# Refining an antibody Fv against a Nocardia oxidase family protein

The target is a pyridoxamine 5'-phosphate oxidase family protein from Nocardia.

Target sequence: MGKRVVGTGSESSGDPRALSLVAALELLGYASAGRLIYIRHALPTLHPAGHLLEGGDLIVFLAATASLGPQRQVVSYQADPLDPATGLRWCVLVTGISNEITDPAEQRHYRTVMPLVAGARPRLLRIHPELAERIADLDGVNER

Starting antibody Fv: VH: QVQLVQSGAEVKKPGSSVKVSCKASGYTFTDYFIHWVRQAPGQGLEWIGYIDPEDDKTEYNQKFKDKATITADESTNTAYMELSSLRSEDTAVYYCARMFLGFDYWGQGTLVTVSS VL: DIQMTQSPSTLSASVGDRVTITCSASSSIKSLHWYQQKPGKAPKLLIYTNFYRESGVPARFSGSGSGTEFTLTISSLQPDDFATYYCHQDDKAPATFGQGTKVEVK

Modelled complex:
Amino acid sequence: MGKRVVGTGSESSGDPRALSLVAALELLGYASAGRLIYIRHALPTLHPAGHLLEGGDLIVFLAATASLGPQRQVVSYQADPLDPATGLRWCVLVTGISNEITDPAEQRHYRTVMPLVAGARPRLLRIHPELAERIADLDGVNER
Amino acid sequence: QVQLVQSGAEVKKPGSSVKVSCKASGYTFTDYFIHWVRQAPGQGLEWIGYIDPEDDKTEYNQKFKDKATITADESTNTAYMELSSLRSEDTAVYYCARMFLGFDYWGQGTLVTVSS
Amino acid sequence: DIQMTQSPSTLSASVGDRVTITCSASSSIKSLHWYQQKPGKAPKLLIYTNFYRESGVPARFSGSGSGTEFTLTISSLQPDDFATYYCHQDDKAPATFGQGTKVEVK
């Protein structure tokens, strides 16, 4: 774990959000679960979920009974990774467009790489991150 | 709402077999794997294996591979576990459980007693 | 197989005490769950995936840890909390449980 870069040091990108995305995704790699936040019938809905990272994308596992429709929509994913370099637990929120993974070959691939004792036949979402926030240790969420 | 109801206690002689049932309700049976976990008297919990009710794929803890056979009947929303060649060491409470991010629902348990 | 070792095996405590139970894994795991079990009853999920509380679980229960060392904390023990607690990993097959920690009246 190396780089918690929040600076204006990056010349070529210049965009603090792009740099923040990379750092937030790196932190998500230290966790295996979180919560998907989406809109259902005009109301915010939160659903427990597992995740992994592949190729800059966030792959999210939902229970088959989740109420999210298959169509693309804007969703947020929140998790609380423990940064091993600092020992701090962060609240990380990533927002992007979801696409359900329906191709059988991709489904087999992700089911192979997720934990072997997974207890459900998950729905699989790919989230292409567009925004990320990383918040320092929060009272009641990340320990005192 | 979600409920797993197991068959009643069994008393068996060594060498026989027993089949424990686990009937699911309150959710779509084929959407979740059914796991089996045992607890010997005064002891902790041991994972036995699971079945995917959609395609009947099973996985077993190697310790129980030759002891337990897990099946499911989608038409009755029921999973089964058969224990063969019973010995006194097989005396335990056997639980079925559903899993998504941990075992979120458990059956009430079935005591199987093997008396010599 | 991943061995899960809980400490202590038995803990005597009074109502109001802060109780801490630890669970050590023989190699690194990403996912650990905690269960409460009372005599004659099935286990009940308390904490999933290291630190998330299951629905309906009181806020006095919290989980922490990563890698090989995990803890369950009860911030102020209540009469309903005298029970046996188990940790459980399902990250690597076969799924394994700790041997249990019995929390009993001092």

The site on the target combines strand residues such as Pro48, Leu62 and Asp80, a helical stretch from Leu116 to Ala118, and loops bearing Ala33, Ala64, Arg89 and Arg121. Numbering is sequential along each chain.

Every structure and reported effect here is computed rather than measured. Each step is compared with the working design, the best one so far.

## Step 1: light-chain D90Y

Problem: True or false: light-chain D90Y weakens predicted binding.

Solution: False, it strengthens it. In CDR-L3, Asp90 rests against target Val117, whereas Tyr90 meets Ala118. Light-chain Tyr48 also gains contact with target Pro48. An aromatic ring probably suits this nonpolar helix better than a charge does. The replacement is kept.

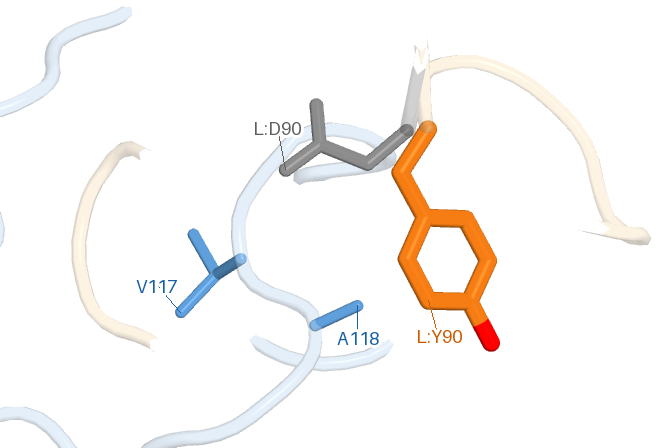
Light-chain D90Y near target Val117 and Ala118, with the old side chain gray, the new one orange and the target blue. These views use one predicted model apiece and draw its polar contacts as dashes; the text follows the consensus of the predictions, so the two can differ.

## Step 2: heavy-chain Y32R

Problem: Would heavy-chain Y32R be preferred over the working design?

Solution: No, the working design is predicted to bind far better and stays. Tyr32 in CDR-H1 lies against target Ala120, but the arginine variant cannot be placed reliably. A flexible, positive side chain may be a poor match for this alanine-rich patch.

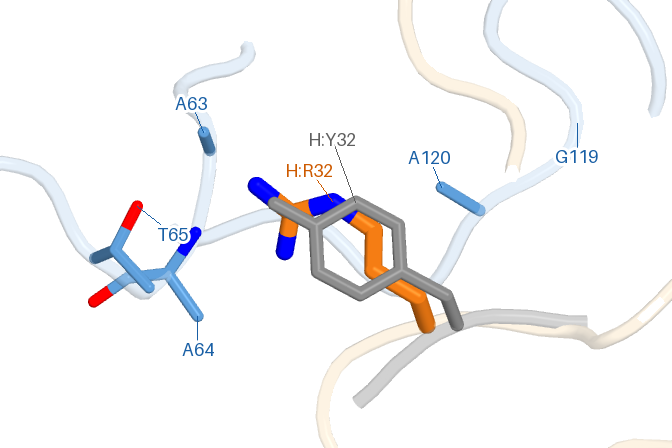
Heavy-chain Y32R near target Ala63, Ala64 and Ala120.

## Step 3: light-chain Y48W

Problem: Weaker or stronger: the binder with light-chain Y48W?

Solution: Neither, as modelled. Both rings at this framework position touch target Pro48, and the larger one finds no additional partner. Tyr48 stays.

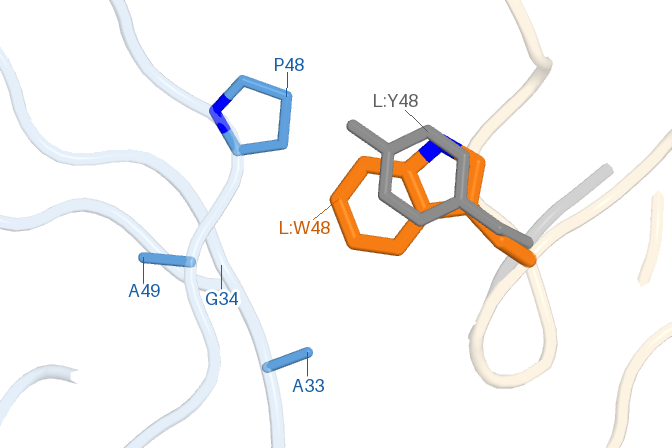
Light-chain Y48W near target Pro48 and Ala49.

## Step 4: heavy-chain Y32F

Problem: Say the binder carries heavy-chain Y32F. Gain, loss, or no real change?

Solution: No real change in predicted binding. Phe32 keeps the contact with target Ala120 and adds Ala63, so the tyrosine hydroxyl appears dispensable. The working design is unchanged.

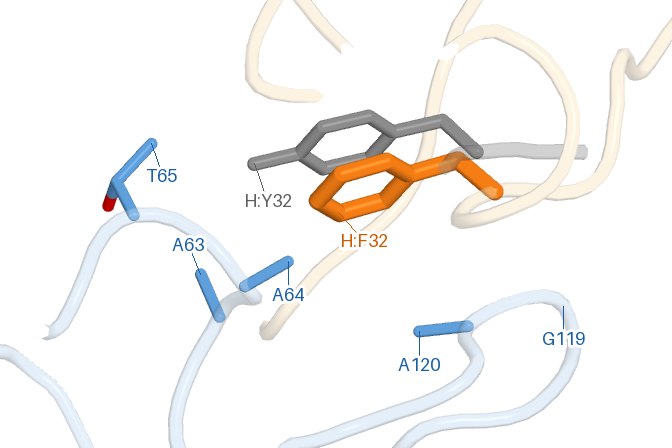
Heavy-chain Y32F beside target Ala63 and Ala120.

## Step 5: heavy-chain F33Y/D52L

Problem: True or false: heavy-chain F33Y/D52L weakens predicted binding.

Solution: True, greatly, and the pair is dropped. Phe33 in CDR-H1 touches target Gly119, and Asp52 in CDR-H2 forms a salt bridge with target Arg121. The variant yields no dependable structure of the complex. Leucine cannot form that bridge, a plausible cost, although neither replacement is tested alone.

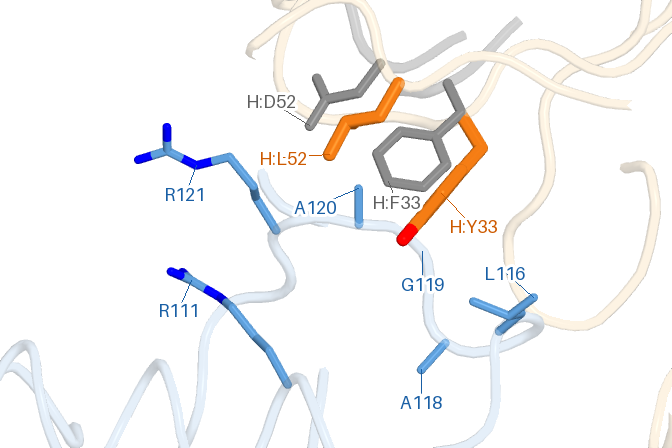
Heavy-chain F33Y/D52L near target Gly119, Ala120 and Arg121.

## Step 6: light-chain F51L

Problem: Would light-chain F51L be preferred over the working design?

Solution: Yes, it is predicted to bind better and is kept. Leu51 in CDR-L2 meets target Asp80 and Arg89, just as Phe51 does. Light-chain Ser66 picks up target Leu82, while light-chain Tyr52 loses its packing with target Ala33. The smaller side chain may let the region settle differently, but the contacts give no clear explanation.

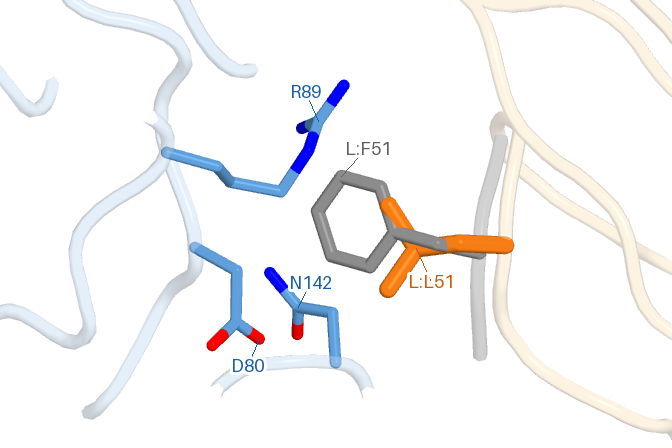
Light-chain F51L beside target Asp80 and Arg89.

## Step 7: light-chain Y90L

Problem: Weaker or stronger: the binder with light-chain Y90L?

Solution: Weaker, by prediction, so Tyr90 stays. The tyrosine now only grazes target Pro115, Leu116 and Val117. Leu90 sits against target Leu116, and light-chain Tyr52 regains target Ala33. These contacts do not explain the loss, but nonpolar character alone seems insufficient here.

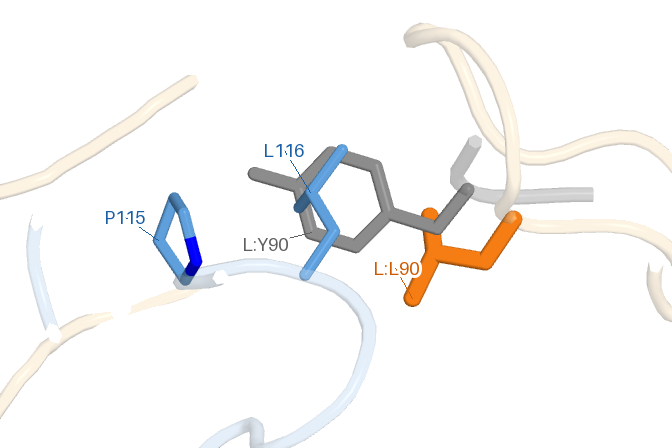
Light-chain Y90L near target Pro115 and Leu116.

## Step 8: heavy-chain Y32F/light-chain Y48W

Problem: Say heavy-chain Y32F and light-chain Y48W enter together. Gain, loss, or no real change?

Solution: A gain in predicted binding, and both are kept. The ring at heavy-chain position 32 trades target Ala120 for Ala63, Ala64 and Thr65. Light-chain Trp48 reaches target Arg35 as well as Pro48, plausibly because its ring system is broader. Heavy-chain Met99 loses contact with target Gly119. Each replacement is neutral alone in the earlier working design, so the gain may depend on their pairing, on light-chain Leu51, or on both.

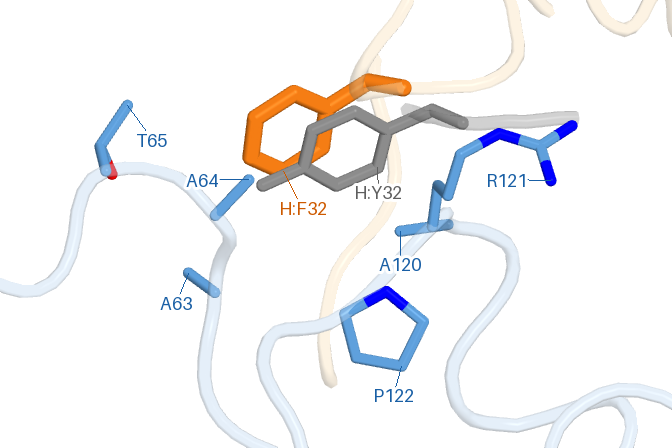
Heavy-chain Y32F near target Ala63, Ala64 and Thr65.

## Step 9: light-chain W48Y

Problem: True or false: the light-chain reversal W48Y weakens predicted binding.

Solution: True, so Trp48 stays. Tyrosine retains target Pro48 but loses Arg35, and light-chain Lys30 loses its hydrogen bond to the backbone of target Gly29. This reversal isolates a contribution from tryptophan in the present background.

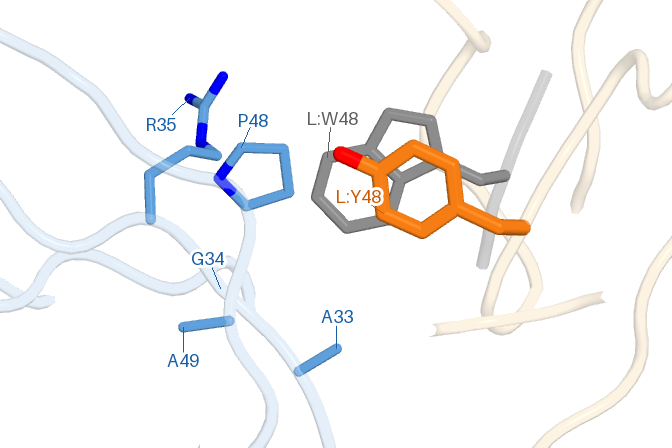
Light-chain W48Y beside target Arg35 and Pro48.

## Step 10: heavy-chain L101S/light-chain Y52K

Problem: Would heavy-chain L101S with light-chain Y52K be preferred over the working design?

Solution: No, the working design is expected to bind far better and stays. Leu101 in CDR-H3 lies against target Pro48 and Ala49, with a backbone hydrogen bond to Val117. Tyr52 in CDR-L2 covers target Gly34, Arg35 and Asp80, hydrogen bonding to both the side chain and backbone of Asp80. The variant's placement is uncertain. Serine lacks leucine's nonpolar bulk and lysine lacks tyrosine's ring, so either could be responsible.

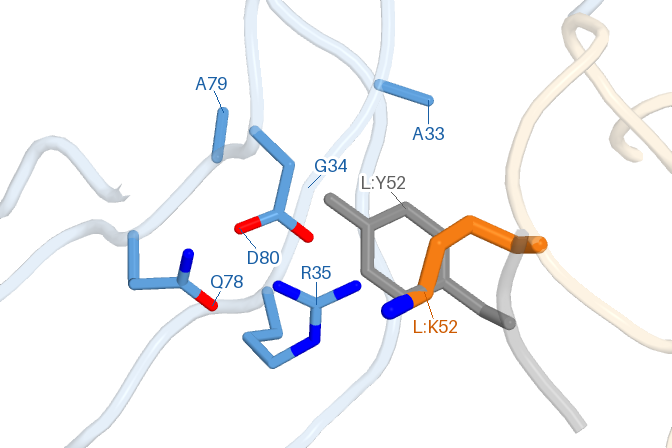
Light-chain Y52K near target Gly34, Arg35 and Asp80.

## Step 11: heavy-chain L101W

Problem: Weaker or stronger: the binder with heavy-chain L101W?

Solution: Far weaker, as computed, so Leu101 stays. No trustworthy arrangement emerges with tryptophan. It may be too bulky for the space leucine occupies beside target Pro48, Ala49 and Val117.

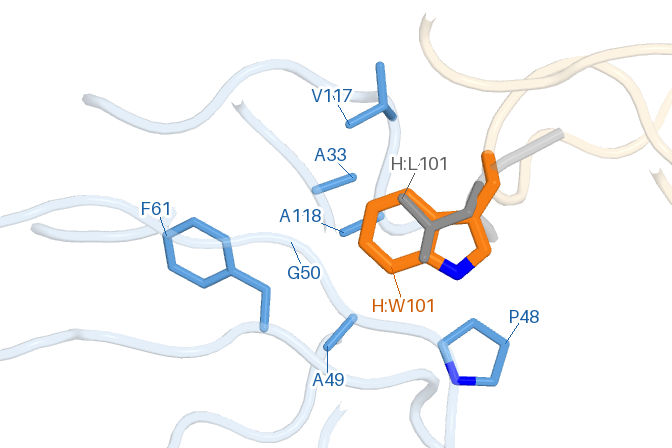
Heavy-chain L101W near target Pro48, Ala49 and Val117.

## Step 12: light-chain Y90E

Problem: Say the binder carries light-chain Y90E. Gain, loss, or no real change?

Solution: A loss in predicted binding, so Tyr90 stays. The tyrosine rests on target Leu116, whereas glutamate meets Val117. The hydrogen bond from light-chain Lys30 to target Gly29 also disappears. Like the original aspartate, glutamate probably suits this nonpolar surface poorly.

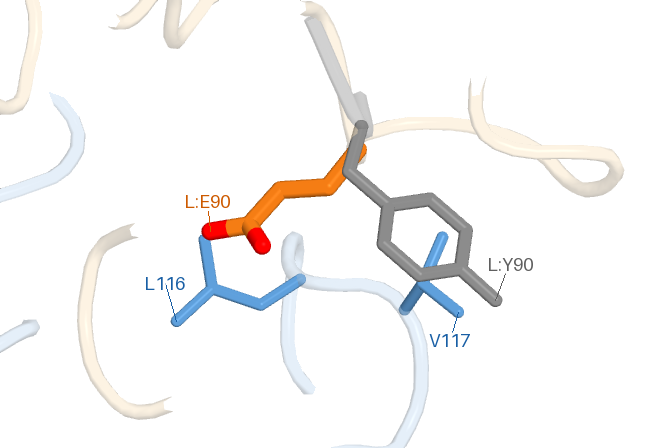
Light-chain Y90E beside target Leu116 and Val117.

## Step 13: light-chain K30Y/Y90L

Problem: True or false: light-chain K30Y/Y90L weakens predicted binding.

Solution: True, by a wide margin, and the pair is dropped. In CDR-L1, Tyr30 keeps lysine's contact with target Ser32 but loses the hydrogen bond to Gly29. Leu90 only skims target Leu116. Light-chain Arg53 gains target Glu143, while heavy-chain Phe33 loses target Ala120. Since Y90L is unfavorable alone in step 7, the loss cannot be assigned simply to K30Y.

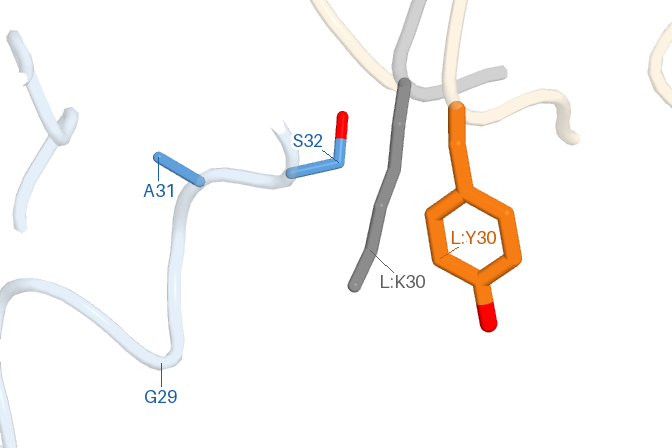
Light-chain K30Y near target Gly29 and Ser32.

## Step 14: light-chain T49K

Problem: Would light-chain T49K be preferred over the working design?

Solution: No, the working design is predicted to bind far better and stays. Both side chains at this CDR-L2 position touch target Ala33, but other contacts shift. Heavy-chain Phe32 loses target Thr65, and heavy-chain Phe33 trades target Ala120 for Ala118. Light-chain Lys30 loses its bond to target Gly29, while light-chain Tyr52 gains packing and a hydrogen bond with target Ala33. The long, charged lysine may displace the wider interface.

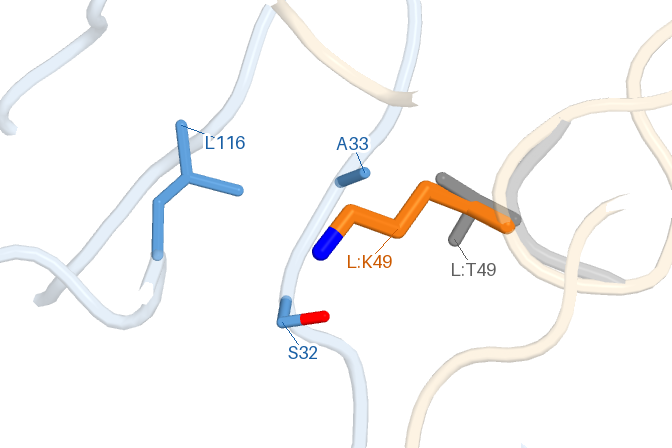
Light-chain T49K near target Ser32, Ala33 and Leu116.

## The resulting design

The best design comes from step 8 and carries heavy-chain Y32F and light-chain Y48W/F51L/D90Y. It is predicted to bind far better than the start, with moderate confidence in the modelled interface.

Final sequence: VH: QVQLVQSGAEVKKPGSSVKVSCKASGYTFTDFFIHWVRQAPGQGLEWIGYIDPEDDKTEYNQKFKDKATITADESTNTAYMELSSLRSEDTAVYYCARMFLGFDYWGQGTLVTVSS VL: DIQMTQSPSTLSASVGDRVTITCSASSSIKSLHWYQQKPGKAPKLLIWTNLYRESGVPARFSGSGSGTEFTLTISSLQPDDFATYYCHQYDKAPATFGQGTKVEVK

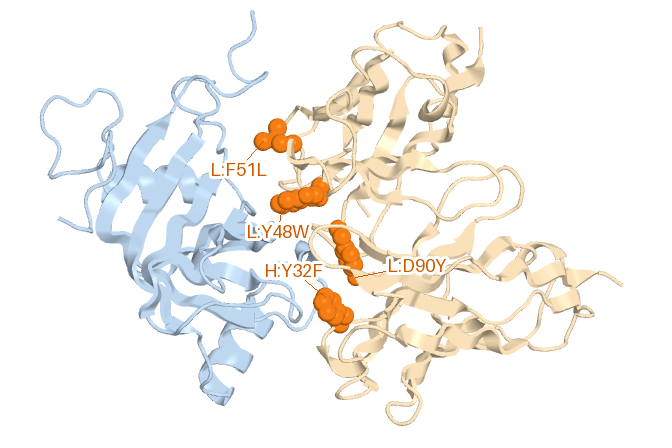
The final complex, with the target pale blue, the binder pale orange and the changed side chains as orange spheres.

## What this target wants

In the heavy chain, the predictions favor an aromatic ring at position 32 beside the target's alanine-rich loops, and medium-sized, nonpolar Leu101 against target Pro48 and Ala49. Heavy-chain Phe33 and Phe100 add packing, while acidic Asp52 and Glu54 pair with target Arg121, though none of these is tested alone.

In the light chain, they favor Tyr90 by the target's nonpolar helix, compact Thr49 by target Ala33, Leu51 by target Asp80 and Arg89, and, in the final background, Trp48 across target Arg35 and Pro48. Light-chain Lys30 and Tyr52 supply hydrogen bonds that appear worth preserving.

The predictions disfavor arginine at heavy-chain 32, tryptophan at heavy-chain 101, lysine at light-chain 49, and acidic residues or leucine at light-chain 90.